A methionine on one of the target's helices lies in the middle of this binding site, with isoleucines nearby, acidic side chains to one side and polar loops at the edges. The target is a Bacillus protein of the LprI lysozyme inhibitor family, possibly a single domain of it, and the binder is an antibody Fv. Nothing here is measured: every structure and outcome is a computed prediction.

The target: MSSLEKQEKHSENTVTTVDIRAEINNNYQLWDNKLNEIYRVLKNNMPANAFETLKSKQIAWIKAKESRVQAIINDPNNGTMALIEADEASYTMTKERCYELVNSYMN

The starting binder: VH: QVQLQESGPGLVKPSETLSLTCAVSGHSISRGGYWGWIRQPPGRGLEWIGSISYFGRKFTNPSLKSRATISVDTSKNQFSLKLNSVTAADTAVYYCARIGGDDFGITYWGQGTLVTVSS VL: DIQLTQSPSFLSASVGDRVTIICRASQGISSALAWYQQKPGKAPKLLIYAASSLQSGVPSRFSGSGSGTEFTLTISSLQPEDFATYYCQQNYTYRYTFGQGTKVEIK

The predicted pose of the binder on its target:
């Protein structure tokens, strides 16, 4: 996990909507790829019944993320900032989920 | 309808830290938005200090970046400003505000609080 | 940083006059410009956003125009309550900057 945090980009010169969204999306892709890798490792190494419990939790987590993102986009008071905040929510929730799974199942 | 209220000491000694809090009502900070601080020295123009979002994205005026820290406390629905090593030049009315994006403006401002830096 | 320069810095006018204030940006900011009115002892009040969009509750005698590097605030017929200081502000970048202000006084 700490090596992925070092790969993240957080430039102080990223100050327009377009550039901010590109930076967040790049960081999001790093963690989305890691989440998929973690899930694959757990599927291959957990007892089948324990994995079915994890699968159900992961489906619920995806729905919660999608609902949060949609609520941000649908808030009329945010304007174009809603797009940035939705990207931040996707990124932050995905990164946190990686840590949750590792701490719970991989030590 | 968003409402913002500044609080904090009105007098700060030189070299000390200016510390202000903005209480937000009518909107949860955890539901989104950028929250910021703007100041105005008496008889002078407006200066943006910095902004923060719930997810921790920060923008700070480069001229103040070494001294200014903005933070958010979602459990209290508040955000804060700390400005270190103040001088008389930091005497100003301080406003908290909900910051607008490139398709909008700053609609919601606090009433402003004067902070005087004096021995 | 994007510098905004207003002209004039000071303007003396009579009730009923057409008033024009110019804001020039040091680089292109598309239409990401707002105008504010401020009276002594009060917080600034948003008049115009996105260069030309009138904020709700603002009288129609206020209008904005421009894009790129030059922007104009117009008051078509100055009223007694319009004597105030006016500021432009760019939000093309998230390092917001203000013009120096234009004080409009009665003459």
């Amino acid at each position: 996990m700490s090596s992925l945090e070092k790969q993240e980009k957080h430039s102080e010169n990223t100050v327009t909507t377009v550039d901010i969204r590109a930076e967040i999306n790049n960081n999001y892709q790093l963690w989305d790829n890691k989440l998929n890798e973690i899930y694959r490792v757990l599927k291959n190494n957990m007892p089948a019944n324990a994995f079915e419990t994890l699968k159900s939790k992961q489906i619920a987590w995806i729905k919660a993320k999608e609902s949060r993102v949609q609520a941000i986009i649908n808030d009329p008071n945010n304007g174009t900032m809603a797009l940035i905040e939705a990207d931040e929510a996707s990124y932050t929730m995905t990164k946190e989920r990686c840590y949750e799974l590792v701490n719970s199942y991989m030590n | 309808q968003v409402q913002l209220q500044e609080s904090g000491p009105g007098l700060v000694k030189p070299s000390e830290t200016l510390s202000l809090t903005c209480a937000v009502s009518g909107h949860s900070i955890s539901r989104g938005g950028y929250w910021g601080w703007i100041r105005q020295p008496p008889g002078r123009g407006l200066e943006w200090i910095g902004s923060i979002s719930y997810f921790g994205r920060k923008f700070t005026n480069p001229s103040l970046k070494s001294r200014a820290t903005i933070s958010v406390d979602t459990s209290k629905n508040q955000f804060s400003l700390k400005l270190n090593s103040v001088t008389a030049a930091d005497t100003a009315v301080y406003y908290c505000a909900r910051i607008g994006g490139d398709d909008f403006g700053i609609t919601y401002w606090g009433q402003g609080t004067l902070v005087t830096v004096s021995s | 940083d994007i510098q905004l320069t207003q002209s004039p810095s000071f303007l003396s006018a009579s009730v009923g006059d057409r008033v024009t204030i110019i804001c020039r940006a040091s680089q292109g900011i598309s239409s990401a410009l707002a105008w504010y009115q401020q009276k002594p002892g009060k917080a600034p009040k948003l008049l115009i956003y996105a260069a030309s969009s009138l904020q709700s509750g603002v009288p129609s005698r206020f209008s904005g125009s421009g894009s790129g590097t030059e922007f104009t605030l117009t008051i078509s017929s100055l009223q007694p309550e319009d004597f105030a200081t006016y500021y432009c502000q760019q939000n093309y970048t998230y390092r917001y900057t203000f013009g120096q202000g234009t004080k409009v006084e009665i003459k």

Binder residues carry H: for the heavy chain or L: for the light chain and are numbered sequentially along each. Target residues, like that methionine, M81, have no prefix. Each trial is compared with the baseline, the best design so far, beginning with the starting binder.

## Trial 1: H:R31D and H:Y34F

In CDR-H1, H:R31 grazes R68, I72 and D75, while H:Y34 rests against M81 and E85. With both changes, predicted binding is improved, and they enter the baseline.

H:D31 still brushes R68 and I72, and H:F34 keeps the tyrosine's packing. The contacts reveal little, though removing a positive charge near R68 or a hydroxyl near M81 could help.

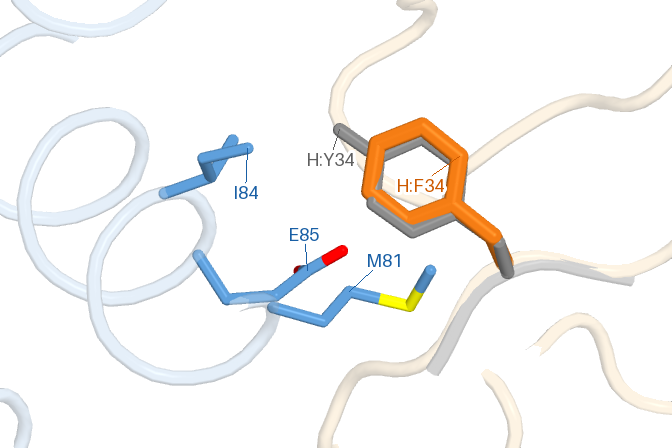
H:Y34F beside M81, I84 and E85, with the old side chain gray, the new one orange and target residues blue. Each close-up shows one of several predicted models, with close polar atoms joined by dashes; the text follows the consensus of the predictions, so the two can differ.

## Trial 2: H:S53Y and H:I99V

H:S53 in CDR-H2 only skims E85, and H:I99 in CDR-H3 leans on M81. The pair is expected to reduce affinity and is dropped.

H:Y53 now presses against E85, but the shorter H:V99 hardly reaches M81, and H:F55 loses A89. Thinner cover over the methionine or crowding by the new ring may be responsible.

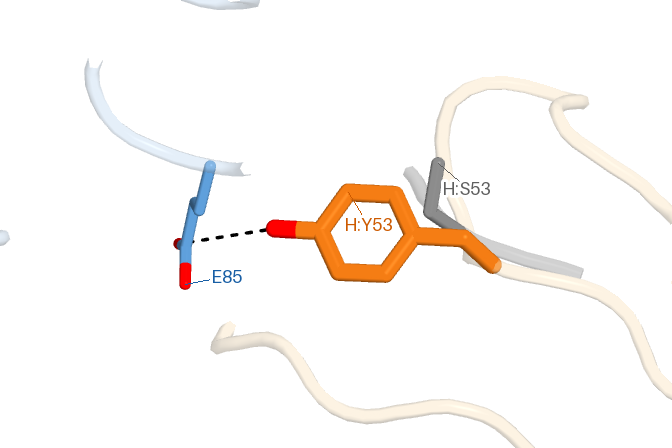
H:S53Y next to E85.

## Trial 3: H:G105A and L:Y94S

H:G105 has no lasting target contact. L:Y94, in CDR-L3, forms a backbone-to-backbone hydrogen bond with V15 and lays its ring against I20, M81 and I84. Predicted binding is greatly reduced, so the baseline stays.

The variant cannot be placed reliably on the target. Serine is probably too small for that hydrophobic patch, although replacing the glycine could also distort CDR-H3.

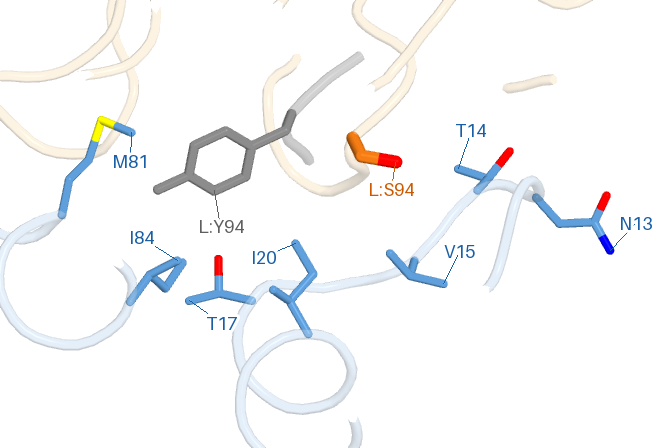
L:Y94S among N13, T14, V15, T17, I20, M81 and I84.

## Trial 4: H:F104N and L:Y94L

H:F104 makes glancing contact with N77, and L:Y94 spans I20, M81 and I84. Expected affinity falls, and neither change is kept.

H:N104 stays marginal. L:L94 preserves the V15 backbone bond and the packing with I20 and M81 but misses I84, while H:D102 loses its hydrogen bond to T17. Leucine seems to offer suitable chemistry with too little reach.

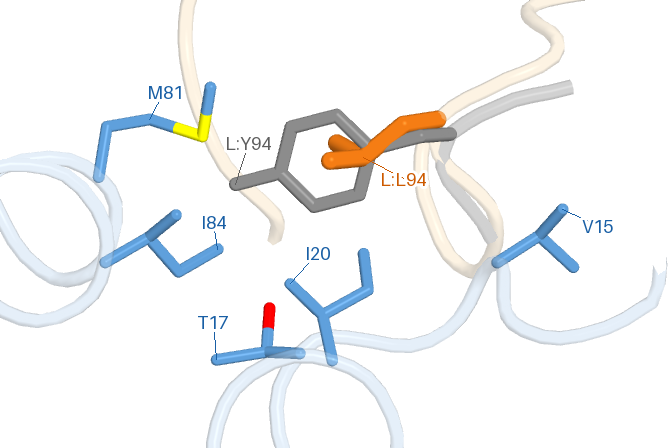
L:Y94L with V15, T17, I20, M81 and I84.

## Trial 5: H:F34L and H:R57S

H:F34 lies against M81 and E85. H:R57, in CDR-H2, runs along I20 and I24 and forms salt bridges with E23 and E88. These changes sharply reduce predicted binding and are discarded.

No dependable binding arrangement emerges. Serine can supply neither arginine's charge nor its long nonpolar stem, a plausible cause, but losing the ring at H:34 may matter too.

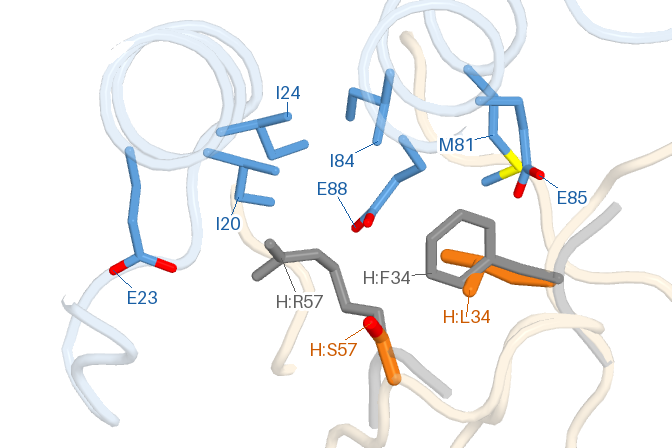
H:R57S and H:F34L, overlaid on the baseline pose, near I20, E23, I24, M81, E85 and E88.

## Trial 6: H:G32K and H:R57L

H:G32 sits lightly against R68 and E85, while H:R57 bridges E23 and E88. The variant is expected to reduce affinity severely, leaving the baseline in place.

Its position on the target is uncertain. Leucine might suit the neighboring isoleucines but cannot pair with glutamates, and lysine adds bulk and positive charge near R68.

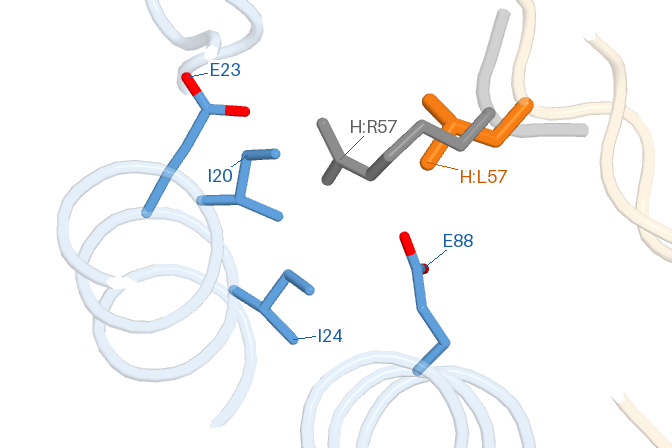
H:R57L, overlaid on the baseline pose, with I20, E23, I24 and E88.

## Trial 7: H:G32Y and H:G33E

Both glycines lie at the edge of contact with E85, and H:G32 also with R68. Predicted binding drops steeply, and the glycines stay.

The model finds no convincing complex. This stretch of CDR-H1 may need glycine's small size or backbone freedom, and a glutamate could be repelled by E85.

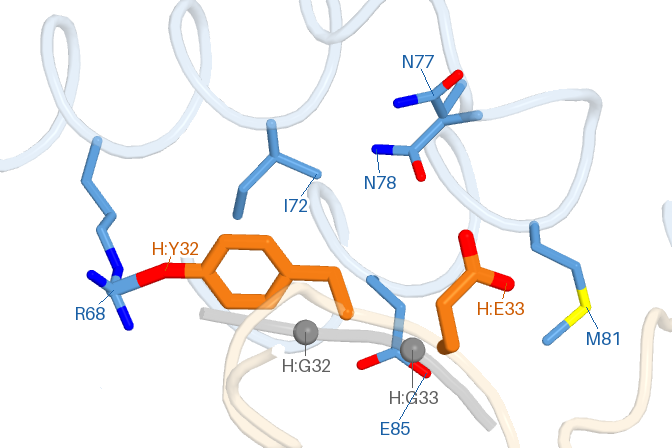
H:G32Y and H:G33E near R68, I72, N77, N78, M81 and E85.

## Trial 8: H:R98L and L:Y94S

H:R98 in CDR-H3 makes a salt bridge with D75 and a hydrogen bond to N78, and L:Y94 covers the hydrophobic patch. Together the changes are expected to reduce affinity greatly, and both are set aside.

Once more, a variant with L:S94 has no trustworthy placement. That casts suspicion on the serine, though leucine also removes the polar links of H:R98.

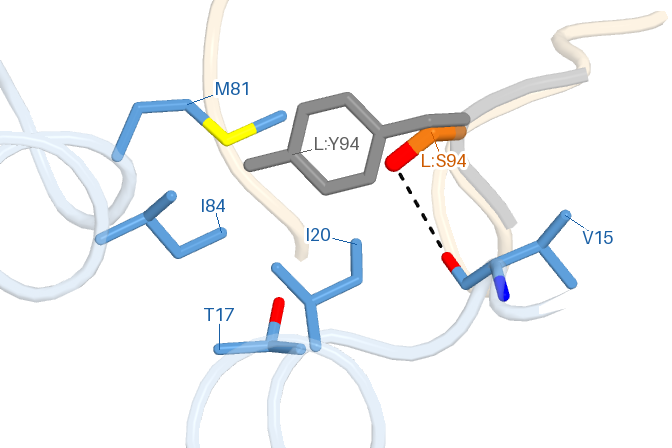
L:Y94S facing V15, T17, I20, M81 and I84.

## Trial 9: H:F55W and H:R98L

H:F55 in CDR-H2 rests on E88 and A89, while H:R98 engages D75 and N78. Predicted binding is much reduced, and the baseline holds.

The tryptophan spreads farther, adding R68, I72 and T92, and H:F104 gains contact with G79. However, H:L98 merely brushes N77, and H:D102 loses its bond to T17. The extra packing may fail to repay the lost polar contacts, or the larger ring may itself fit poorly.

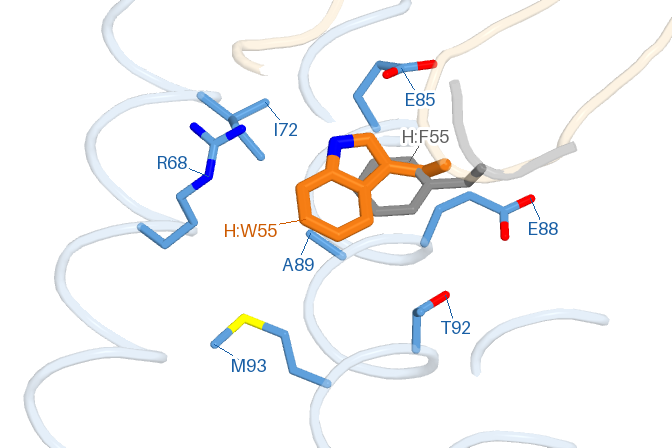
H:F55W with R68, I72, E85, E88, A89, T92 and M93.

## Trial 10: H:D103N and L:Y94E

H:D103 nestles against G79 and T80, hydrogen bonding to the threonine's side chain and backbone. L:Y94 meets I20, M81 and I84. Expected affinity is far lower, so neither change survives.

No reliable pose is found. Burying a glutamate against hydrophobic residues is likely costly, and neutral asparagine may hold T80 less well than aspartate.

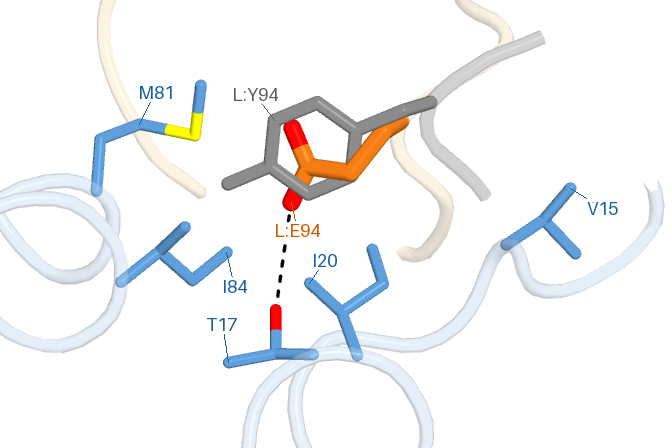
L:Y94E beside V15, T17, I20, M81 and I84.

## Trial 11: H:S30N and H:R57V

H:S30 hydrogen bonds to R68 through its backbone, and H:R57 pairs with E23 and E88. The result is a large reduction in predicted binding, and the baseline is retained.

The complex is again unresolved. Serine, leucine and valine at H:57 all accompany this outcome, which suggests a need for the long, positive side chain, although each comes with another change.

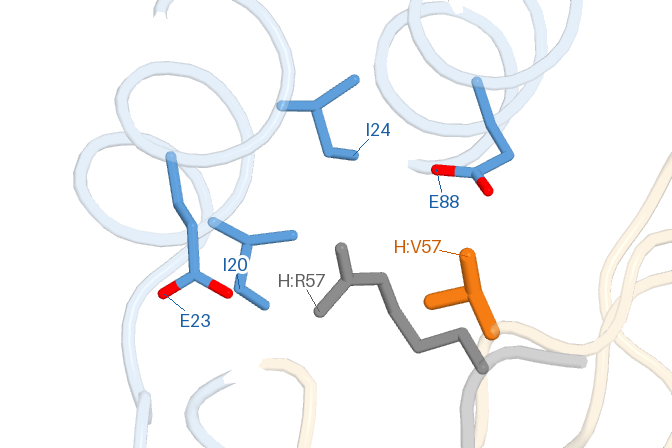
H:R57V near I20, E23, I24 and E88.

## Trial 12: H:G100A and H:F104R

These CDR-H3 residues make only faint contact, H:G100 with M81 and H:F104 with N77. The changes are expected to enhance affinity, and both join the baseline.

H:A100 still just grazes M81, while H:R104 donates a hydrogen bond to the backbone of P76. A long, polar side chain may suit this target loop better than a ring, and alanine could steady CDR-H3. Their contributions cannot be separated.

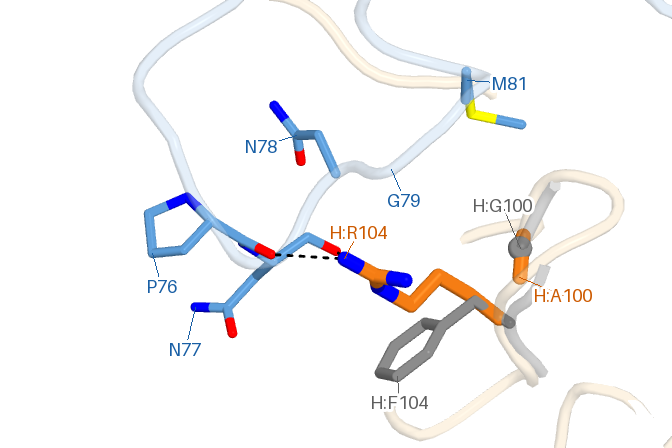
H:F104R and H:G100A with P76, N77, N78, G79 and M81.

## Trial 13: H:D103H and L:Y94I

H:D103 grips G79 and T80, and L:Y94 lies across I20, M81 and I84. Predicted binding is reduced by a wide margin, and the pair is rejected.

The binder's placement becomes unreliable. Histidine may be too bulky beside T80, and isoleucine, though hydrophobic, lacks tyrosine's reach and flat face.

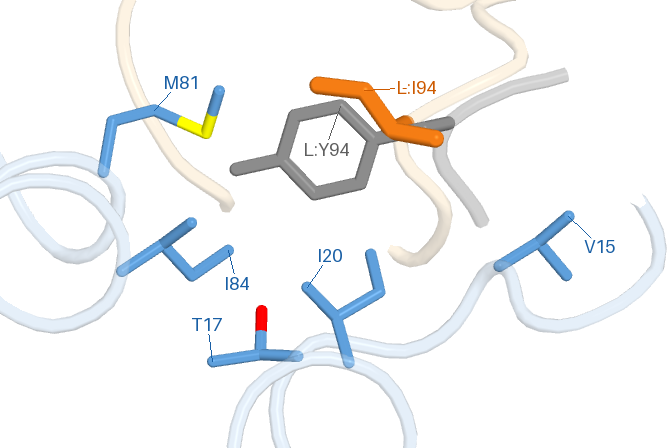
L:Y94I against V15, T17, I20, M81 and I84.

## Trial 14: H:F55Y and H:F59Y

Each change adds a hydroxyl to a CDR-H2 ring. H:F55 contacts E88, A89 and T92, and H:F59 contacts V15 and I20. Predicted binding is improved, making this the new baseline.

H:Y55 gives up T92 but keeps its other packing and hydrogen bonds to R68. H:Y59 extends to E12 and T14, bonding to the T14 backbone. Tyrosine seems to suit spots where a polar partner lies just beyond the ring.

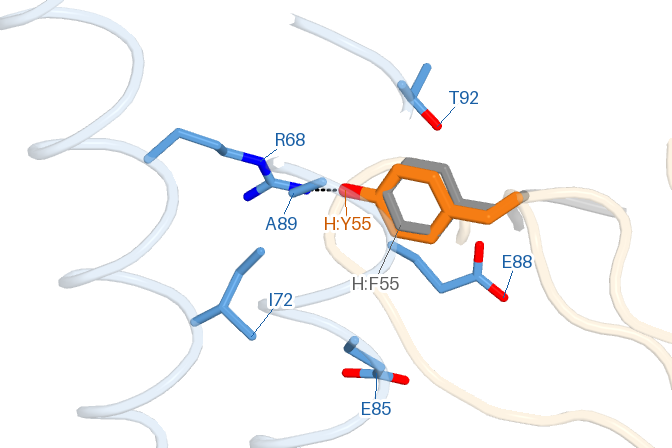
H:F55Y among R68, I72, E85, E88, A89 and T92.

## Trial 15: H:F34S and H:D102A

H:F34 sits against M81, and H:D102 hydrogen bonds to T17 and T80. Expected affinity falls a long way, and the baseline stands.

H:S34 still meets M81 and gains a backbone bond to E85, and H:R104 picks up G79. But H:A102 loses its bonds to the threonines, and H:Y59 no longer packs against E12 or T14. The missing carboxylate is a likely cause, perhaps alongside the missing ring.

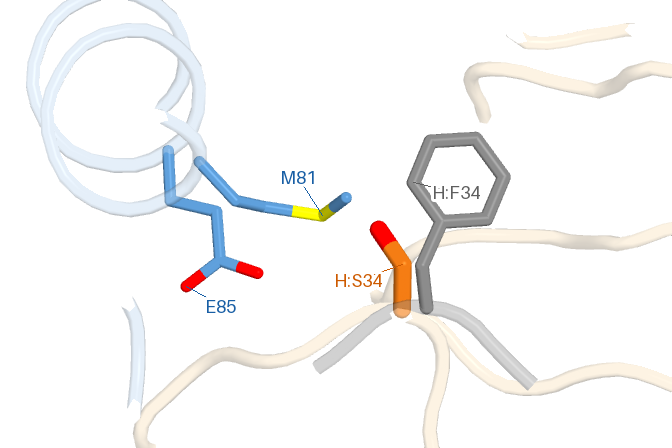
H:F34S next to M81 and E85.

## Trial 16: H:Y59F and L:Y96S

H:Y59 touches E12, T14, V15 and I20 and bonds to the T14 backbone, while L:Y96 skims M81. Predicted binding is essentially unchanged, so the baseline is kept.

H:F59 retains only V15 and I20, L:S96 has no steady contact, and H:R104 gains a bond to the N78 backbone. The hydroxyl at H:59 appears dispensable, unless other shifts offset its loss.

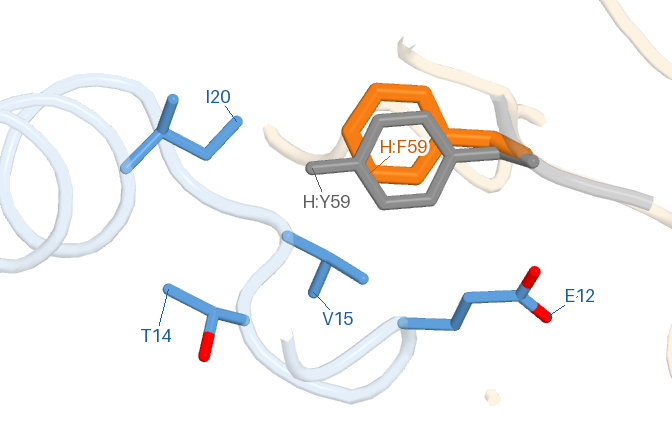
H:Y59F with E12, T14, V15 and I20.

## Trial 17: H:Y59D and L:Y96F

The same tyrosines are changed, H:Y59 lying along E12, T14, V15 and I20, and L:Y96 at the fringe of M81. This pair is expected to reduce affinity and is not adopted.

H:D59 scarcely reaches V15, H:R57's neighbor I20 loses its contact with this position, and L:F96 makes no lasting contact. L:R95 also loses its bond to N13, though H:D31, H:F34 and H:D102 gain backbone bonds. Set beside trial 16, this suggests that the ring at H:59 matters more than its hydroxyl.

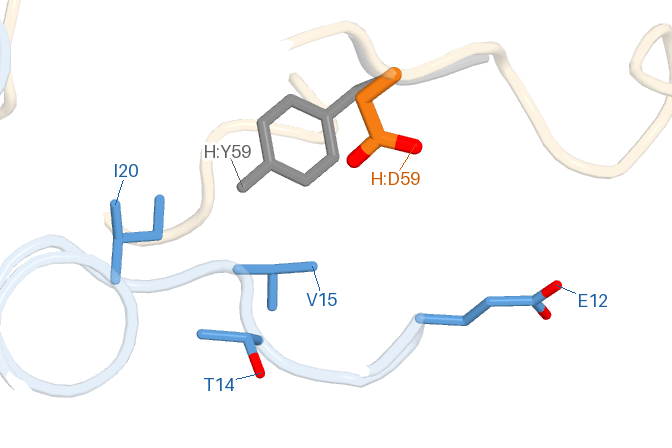
H:Y59D near E12, T14, V15 and I20.

## Trial 18: H:S30G and H:R98K

H:S30 makes its backbone bond to R68, and in this baseline H:R98 only brushes N78. Expected affinity stays about level, and the changes are not carried forward.

H:G30 loses the R68 bond, while H:K98 gains one to N78. The effects may cancel, or both may be small.

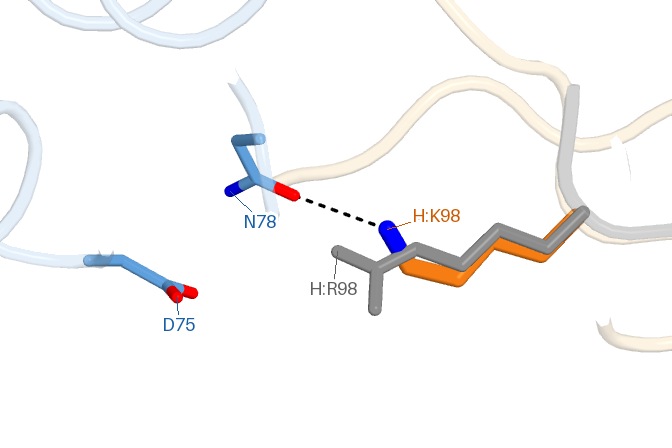
H:R98K beside D75 and N78.

## What the target wants

The best design is the baseline from trial 14, carrying H:R31D, H:Y34F, H:F55Y, H:F59Y, H:G100A and H:F104R. Its predicted binding is greatly improved over the start, and its interface is modelled with confidence.

Its sequence: VH: QVQLQESGPGLVKPSETLSLTCAVSGHSISDGGFWGWIRQPPGRGLEWIGSISYYGRKYTNPSLKSRATISVDTSKNQFSLKLNSVTAADTAVYYCARIAGDDRGITYWGQGTLVTVSS VL: DIQLTQSPSFLSASVGDRVTIICRASQGISSALAWYQQKPGKAPKLLIYAASSLQSGVPSRFSGSGSGTEFTLTISSLQPEDFATYYCQQNYTYRYTFGQGTKVEIK

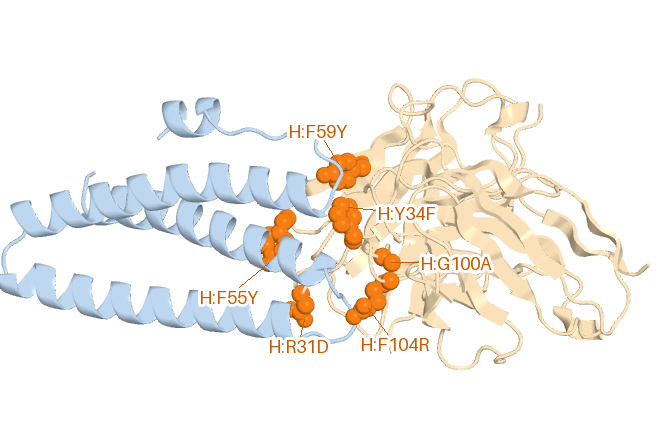
The final complex, with the target pale blue, the binder pale orange and side chains that differ from the start as orange spheres.

Every trial pairs changes, so preferences at single positions are inferences. At the center, the predictions favor large hydrophobic side chains: L:Y94 across I20, M81 and I84, with its backbone bonded to V15, and H:F34 against M81. They also favor a ring at H:59, tyrosine or phenylalanine, over V15 and I20.

Around that core, they favor matched polar groups: H:R57 between E23 and E88, H:D102 and H:D103 at the threonines T17 and T80, and a positive residue at H:98 near N78. At the rim, H:Y55 reaching R68 and H:R104 reaching the P76 backbone both belong to pairs that improve predicted binding.

The predictions argue against shrinking or charging L:94, stripping the charge from H:57, H:98 or the CDR-H3 aspartates, and putting bulky side chains in place of H:G32 and H:G33. New contacts elsewhere do not appear to make up for losing these anchors.